# A nanobody against a poly(3-hydroxybutyrate) depolymerase

## The helix and the strand edge

The starting design was a 123-residue nanobody that sat across a helix and a neighbouring strand of its target, a poly(3-hydroxybutyrate) depolymerase from Thiocapsa, possibly a single domain of the protein. Every structure and outcome described here was a computational prediction, and none was measured at the bench.

Target sequence: MADIFIERIHRLGLDRALDQVDALAELLVSELDAECTWNGNRLDFARSGASGCVEVTDSLLTLEVHLGFLFKPFRERIEQSIMEQLETLIPPSPC

Starting nanobody: DVQLVESGGGLVQPGGSLRLSCAASGFISSLPVMGWFRQAPGKEREFIGGIKISTKIKYYAVSVKGRFTISRDNSKNTLYLQMNSLRPEDTAVYYCAASSDDGHPYYPPYAYWGQGTLVTVSS

Residues were numbered sequentially along each chain, without an antibody scheme. In the binder, Lys58 and Tyr60 formed backbone hydrogen bonds with the target's strand and adjoining loop, at Cys36, Trp38 and Gly40. From CDR2, Lys52 paired with Asp22 and Glu26 on the target's helix, while Ile57 and Tyr59 each touched both helix and strand. His104 in CDR3 rested against the target's Asp22 and Trp38. Each round edited the best design so far, called the parent.

## CDR2 and CDR3 along the acidic helix

Round 1 introduced p.Ile57Phe, and predicted binding was far weaker. The binder's isoleucine had nestled among Ala25, Glu26 and Val29 of the target's helix and Cys36 of its strand. With phenylalanine, the complex could not be modelled with confidence. Both side chains are hydrophobic, so the likely difficulty was fitting a large, rigid ring into that space.

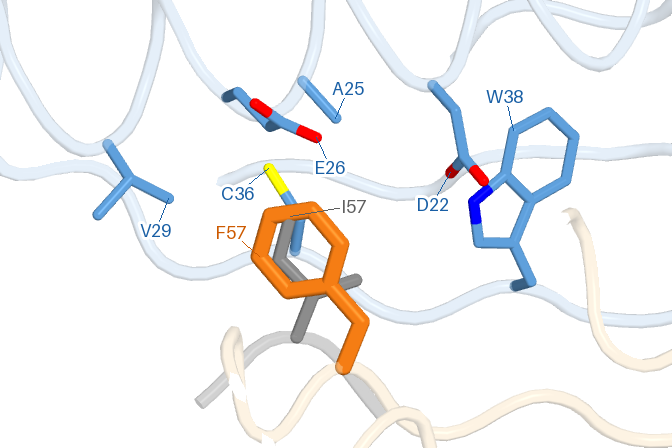
The p.Ile57Phe edit, with the old side chain gray, the new one orange, and target residues including Ala25, Glu26, Val29 and Cys36 blue. Dashes in these pictures mark polar contacts in a single prediction; the text goes by what most predictions agree on, which may be fewer bonds.

In round 2, p.Tyr59Asp was inferior by the score. The tyrosine had lain against the target's Asp22 and Trp38 and hydrogen-bonded to Asp22. Aspartate kept only Trp38, and it probably made a poor neighbour for an acidic helix. The binder's His104 gained a hydrogen bond to Trp38, but its Tyr60 lost the backbone bond to target Gly40. The starting design remained the parent.

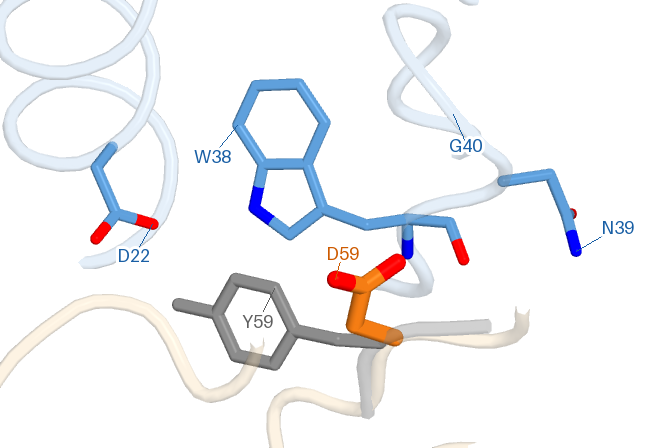
The p.Tyr59Asp edit beside target Asp22, Trp38, Asn39 and Gly40.

With p.Gly103Arg in round 3, predicted binding became stronger. This CDR3 glycine had made no steady contact, whereas arginine formed a salt bridge with the target's Asp19. The adjacent His104 also gained packing against target Leu18 and a backbone hydrogen bond to Asp19. These gains apparently outweighed the approach of the binder's Asp102 to the similarly charged Glu26 of the target. The edit was carried forward.

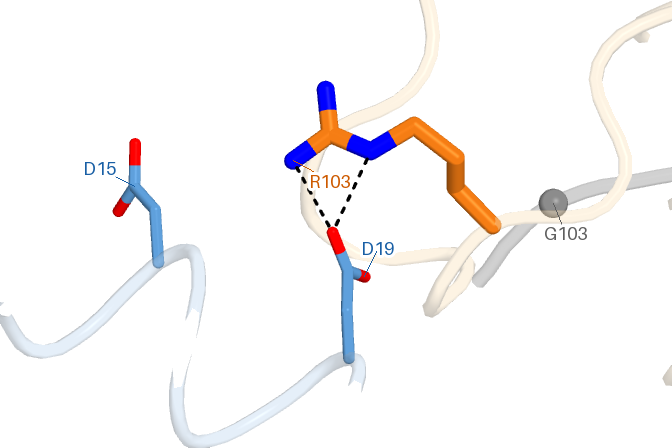
The p.Gly103Arg edit with target Asp15 and Asp19.

Round 4 applied p.Ile57Glu to the new parent, and the result was far inferior by the score. Where isoleucine had fitted against the target's Ala25, Glu26, Val29 and Cys36, glutamate left no reliable placement for the binder. Burying a carboxylate in a largely nonpolar site, next to another glutamate, was presumably too costly.

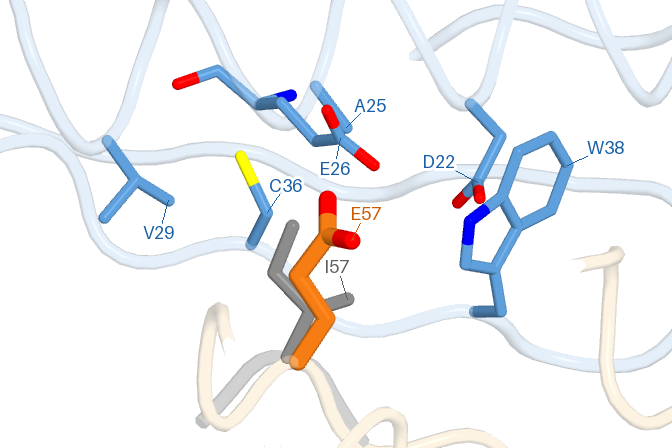
The p.Ile57Glu edit among target Ala25, Glu26, Val29 and Cys36.

The edit in round 5, p.Tyr107Arg, left predicted binding about the same. This CDR3 tyrosine had touched the target's Asp15 and Leu18, with a hydrogen bond to Asp15. Arginine stayed against Asp15 and formed a salt bridge there, but it gave up Leu18, and the binder's Arg103 lost its bridge to Asp19. The gains and losses seemed to cancel, and the parent was retained.

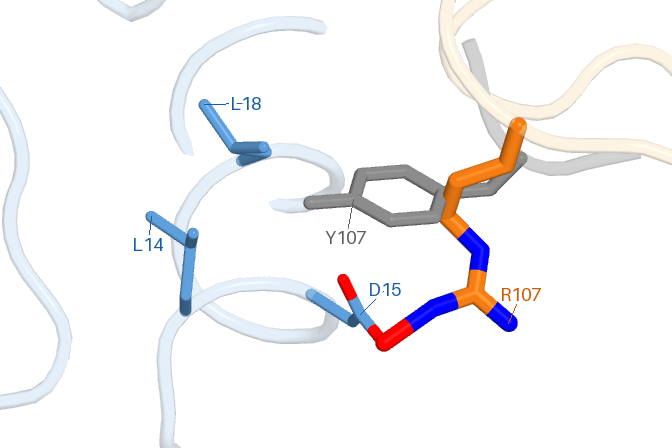
The p.Tyr107Arg edit near target Leu14, Asp15 and Leu18.

## The CDR2 side chains and the neighbouring loops

Round 6 brought p.Tyr59Met and weaker predicted binding. Methionine still lay against the target's Trp38, but it had no hydroxyl to offer Asp22 and no longer touched that residue. The binder's His104 also lost its contacts with target Leu18 and Asp19. Hydrophobic bulk appeared to replace only part of what tyrosine had supplied.

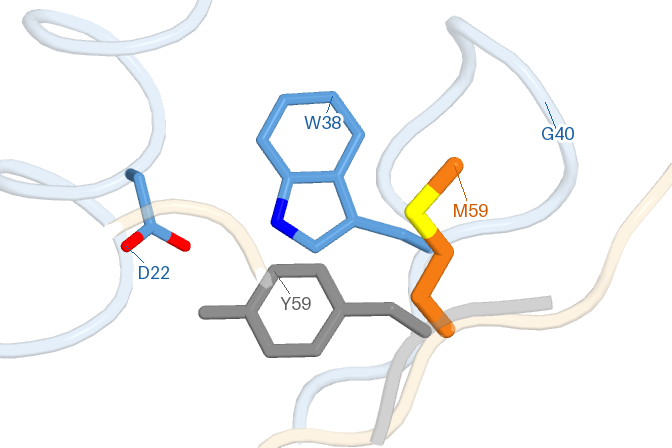
The p.Tyr59Met edit beside target Asp22, Trp38 and Gly40.

The pair p.Ile57Val + p.Tyr107Arg, in round 7, proved inferior by the score. Valine reached the target's Cys36 but lost Ala25, Glu26 and Val29. Arg107 left Leu18, formed salt bridges with target Asp15 and Asp19, and bonded to the backbone of Asp15, while the binder's Arg103 again lost Asp19. Since p.Tyr107Arg alone had been neutral, the valine was the likelier source of the loss.

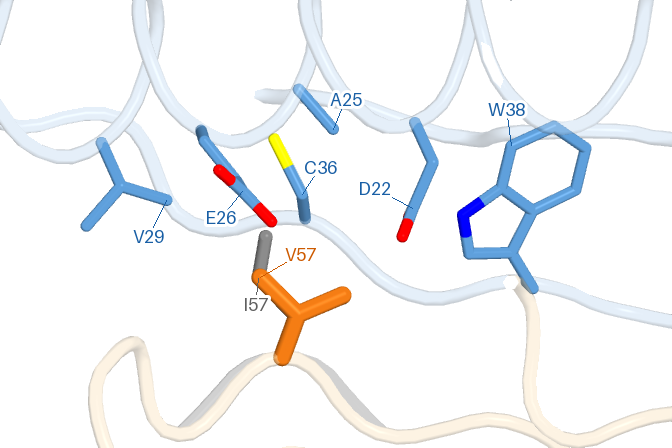
The p.Ile57Val edit of this pair, with target Ala25, Glu26, Val29 and Cys36.

After p.Tyr59Asn in round 8, predicted binding was weaker. Asparagine kept the target's Trp38 and lost Asp22, probably because its amide, although able to donate hydrogen bonds, lacked tyrosine's reach. Elsewhere, the binder's Thr55 and His104 came away from target Glu26 and Leu18, respectively. A backbone bond from binder Lys58 to Cys36 and packing of binder Tyr106 against Leu18 did not make up the difference.

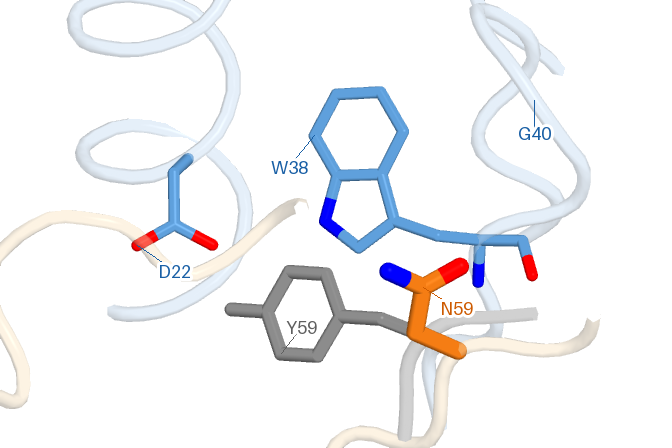
The p.Tyr59Asn edit with target Asp22, Trp38 and Gly40.

Round 9 made the CDR1 edit p.Val33Ile, which was about level with the parent by the score. Neither side chain made a lasting contact with the target, so the extra carbon seemingly had nothing to add to the interface. The edit was not kept.

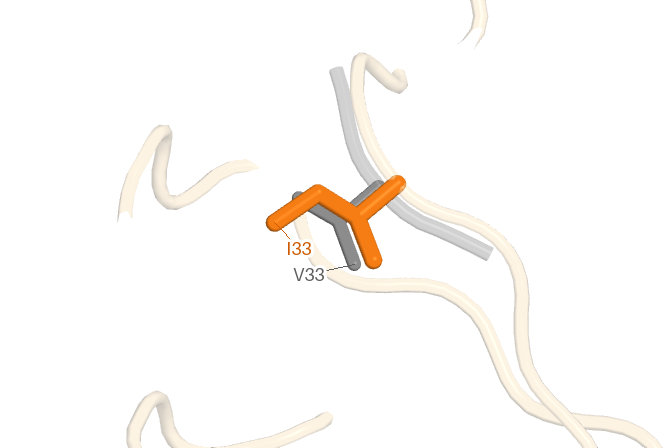
The p.Val33Ile edit, with no target residue close enough to be drawn.

In round 10, p.Ile57Val on its own weakened predicted binding. Valine again held only the target's Cys36 and lost the helix residues Ala25, Glu26 and Val29. It shares isoleucine's branching and nonpolar character but is one carbon smaller, which suggested that the full length was needed to span helix and strand. This also supported the reading of round 7.

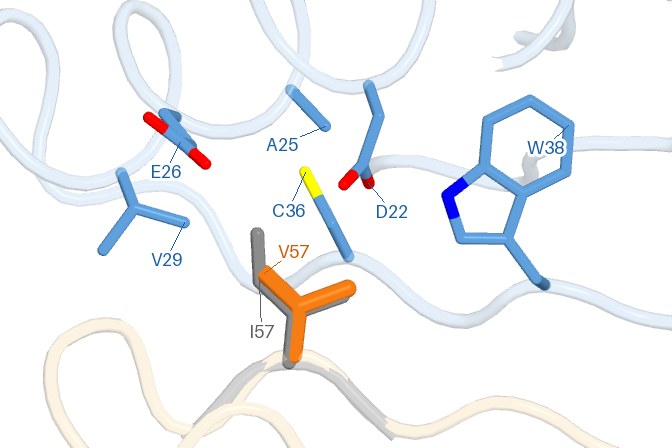
The p.Ile57Val edit among target Ala25, Glu26, Val29 and Cys36.

Round 11, p.Tyr107Phe, produced no appreciable change in predicted binding. Removing the hydroxyl removed the hydrogen bond to the target's Asp15, while the ring stayed against Asp15 and Leu18. That bond appeared to be worth little, as is common where water can serve equally well. The parent kept its tyrosine.

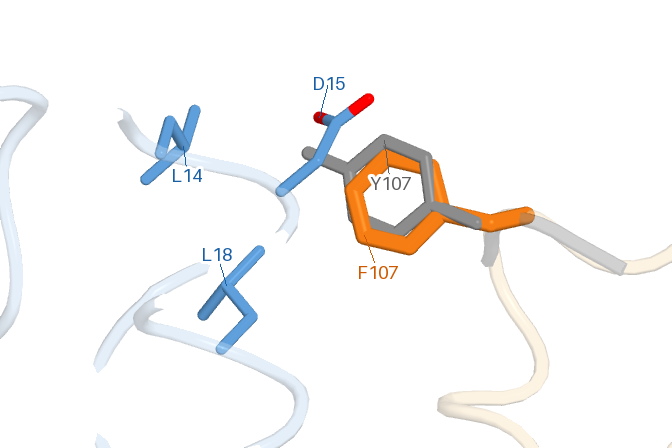
The p.Tyr107Phe edit near target Leu14, Asp15 and Leu18.

Combining p.Ile57Lys + p.Tyr59Leu in round 12 gave a design far inferior by the score. No dependable arrangement of the complex emerged, so new contacts could not be assigned. Lysine put a charge where isoleucine had met the target's Ala25 and Val29, and leucine could not reproduce tyrosine's hydrogen bond to Asp22. Either edit, or both, could have been responsible.

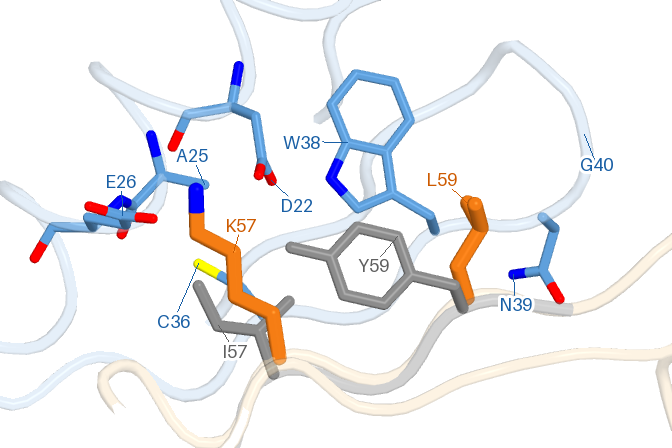
The p.Ile57Lys + p.Tyr59Leu variant laid onto the parent's pose, with target residues including Asp22, Glu26, Cys36 and Trp38.

With p.Tyr59Val in round 13, predicted binding was much weaker. Valine touched the target's Trp38 but not Asp22, and the binder's His104 lost its hold on Leu18 and Asp19. Methionine had shed the same contacts at a smaller cost, so the contacts alone did not explain the size of this drop. The short, branched valine may have left more space unfilled.

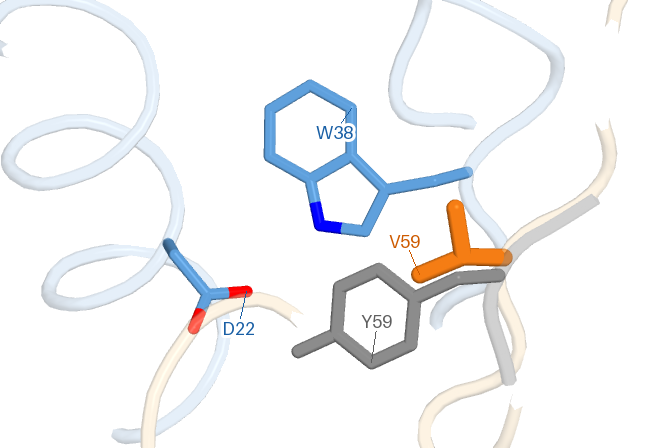
The p.Tyr59Val edit beside target Asp22 and Trp38.

## CDR3 and the target surface around Leu18 and Trp38

Round 14 introduced p.His104Met, which was superior by the score. Like histidine, methionine lay against the target's Leu18, Asp22 and Trp38, although the backbone hydrogen bond to Asp19 disappeared. Its flexible, nonpolar chain plausibly fitted the leucine and the indole better than a polar ring had. Nearby, the binder's Tyr106 gained contact with Trp38 and a bond to the backbone of Gly40, while its Tyr107 drew back from Asp15 and Leu18. This design, carrying Arg103 and Met104, became the parent.

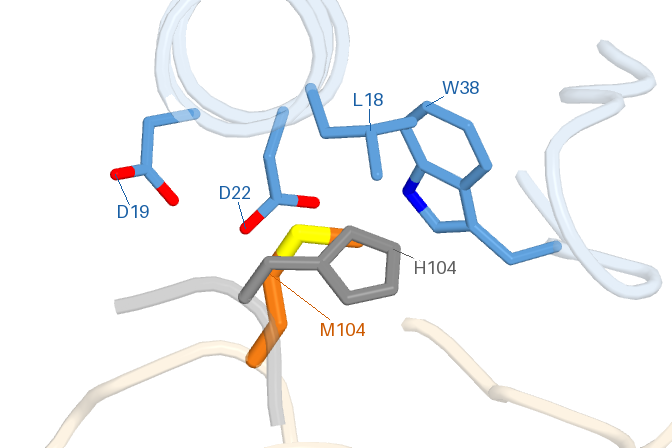
The p.His104Met edit with target Leu18, Asp19, Asp22 and Trp38.

In round 15, p.Tyr59Ile + p.Met104Tyr made predicted binding far weaker. Ile59 kept the target's Trp38 but lost Asp22. Tyr104 merely grazed Asp19, abandoning methionine's contacts with Leu18, Asp22 and Trp38, and the binder's Lys65 left target Asn39. Both edits thinned the same patch of interface, and their shares of the loss could not be separated.

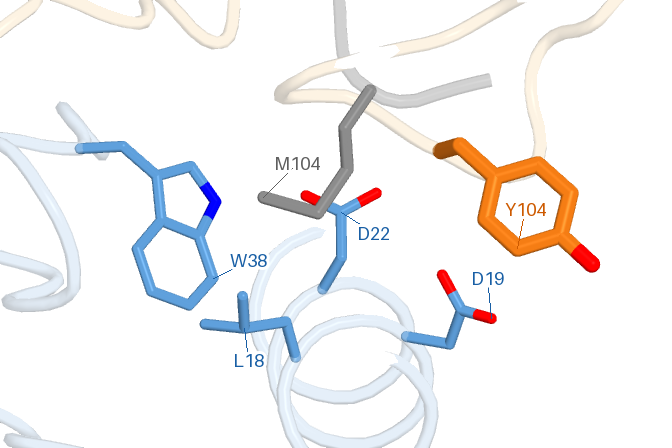
The p.Met104Tyr edit of this pair, near target Leu18, Asp19, Asp22 and Trp38.

The edit p.Met104Leu, in round 16, was inferior to the parent by the score. Leucine touched the target's Leu18, Asp19 and Asp22 but missed Trp38. The binder's Tyr106 lost Trp38 too, although its Tyr107 gained a hydrogen bond to Asp15. Hydrophobicity alone seemed insufficient, with methionine's longer, unbranched chain better able to reach from helix to strand.

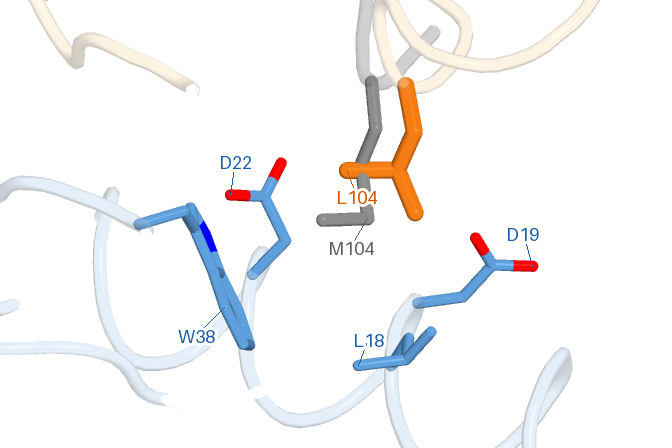
The p.Met104Leu edit beside target Leu18, Asp19, Asp22 and Trp38.

Round 17 joined p.Tyr107Asn + p.Pro108Ala, and predicted binding grew stronger. The tyrosine had only brushed the target's Asp15, Leu18 and Asp19, and neither the proline nor the new residues made steady contact. The binder's Tyr106, however, left Trp38 and Gly40 to hydrogen-bond with Asp15 and lie against Leu18, and its Lys65 no longer sat near the positive Arg42 of the target. The loop may have settled more favorably, though neither edit could be credited alone. Both passed into the parent.

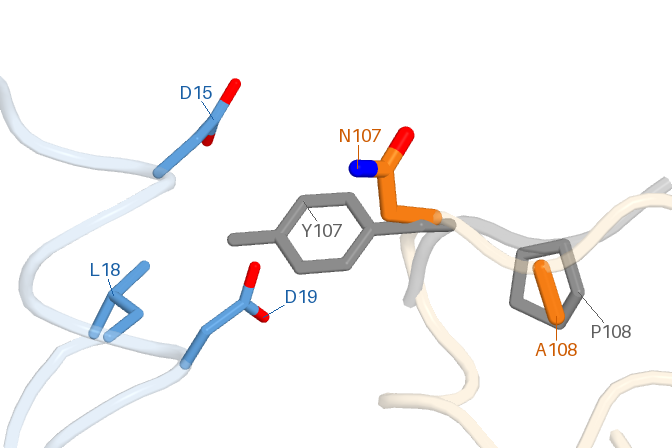
The p.Tyr107Asn + p.Pro108Ala edits with target Asp15, Leu18 and Asp19.

The reversion p.Met104His in round 18 gave weaker predicted binding. Histidine kept the target's Leu18, Asp22 and Trp38 and restored the backbone bond to Asp19. The binder's Arg103 regained its salt bridge to Asp19, and its Asn107 bonded to the backbone of Asp15. Against this, binder Tyr106 lost Asp15 and Leu18, and binder Asp102 again approached Glu26. The added polar contacts apparently mattered less than the arrangement that methionine supported.

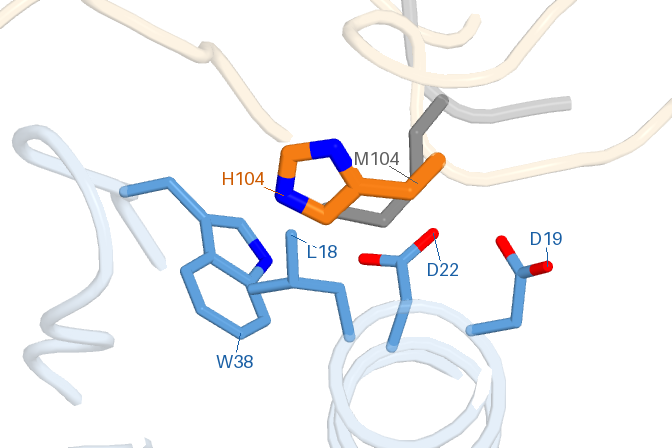
The p.Met104His edit with target Leu18, Asp19, Asp22 and Trp38.

In round 19, p.Lys58Leu + p.Met104His came out inferior by the score. Leu58 preserved lysine's hydrogen bond with the target's Trp38, as expected for a bond between backbones. Histidine brought the same gains and losses as in round 18, so it probably accounted for the outcome, with no sign that leucine compensated.

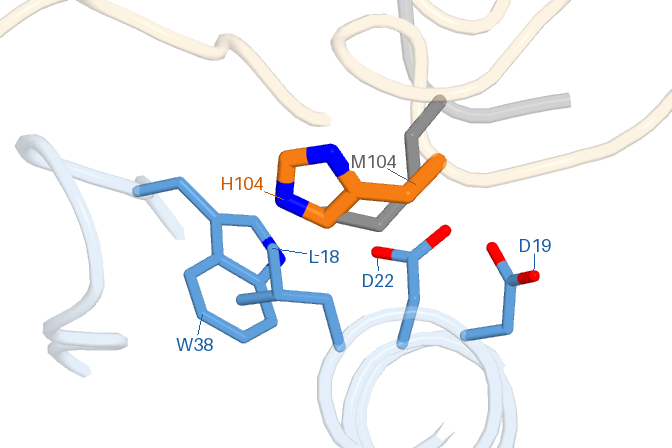
The p.Met104His edit of this pair, beside target Leu18, Asp19, Asp22 and Trp38.

## The interface as a whole

The best design was that of round 17, carrying p.Gly103Arg + p.His104Met + p.Tyr107Asn + p.Pro108Ala. Its interface was modelled with confidence, and its predicted binding was far stronger than that of the starting design.

Final nanobody: DVQLVESGGGLVQPGGSLRLSCAASGFISSLPVMGWFRQAPGKEREFIGGIKISTKIKYYAVSVKGRFTISRDNSKNTLYLQMNSLRPEDTAVYYCAASSDDRMPYNAPYAYWGQGTLVTVSS

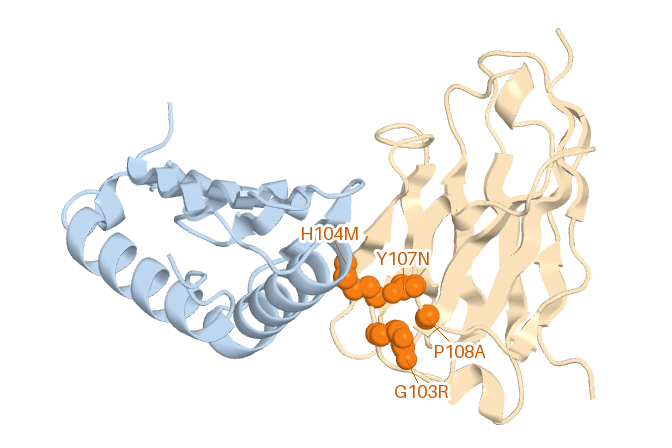
The whole final complex, with the target pale blue, the binder pale orange, and side chains that differ from the start as orange spheres.

The predictions favored a binder that paired its backbone with the target's strand edge at positions 58 and 60 and laid side chains across to the helix. Position 57 called for isoleucine's nonpolar length, position 59 for tyrosine's ring and hydroxyl against target Trp38 and Asp22, and position 104 for methionine's flexible reach between Leu18 and Trp38.

The acidic helix suited positive charges and hydrogen-bond donors, including the binder's Lys52 and Tyr106. Arg103 helped when introduced, although its salt bridge was absent from the final interface, and a further arginine at 107 added nothing. Asn107 with Ala108 was favored without touching the target steadily. The predictions argued against smaller, aromatic or charged residues at 57, any replacement at 59 that gave up Asp22, and histidine or leucine in place of Met104.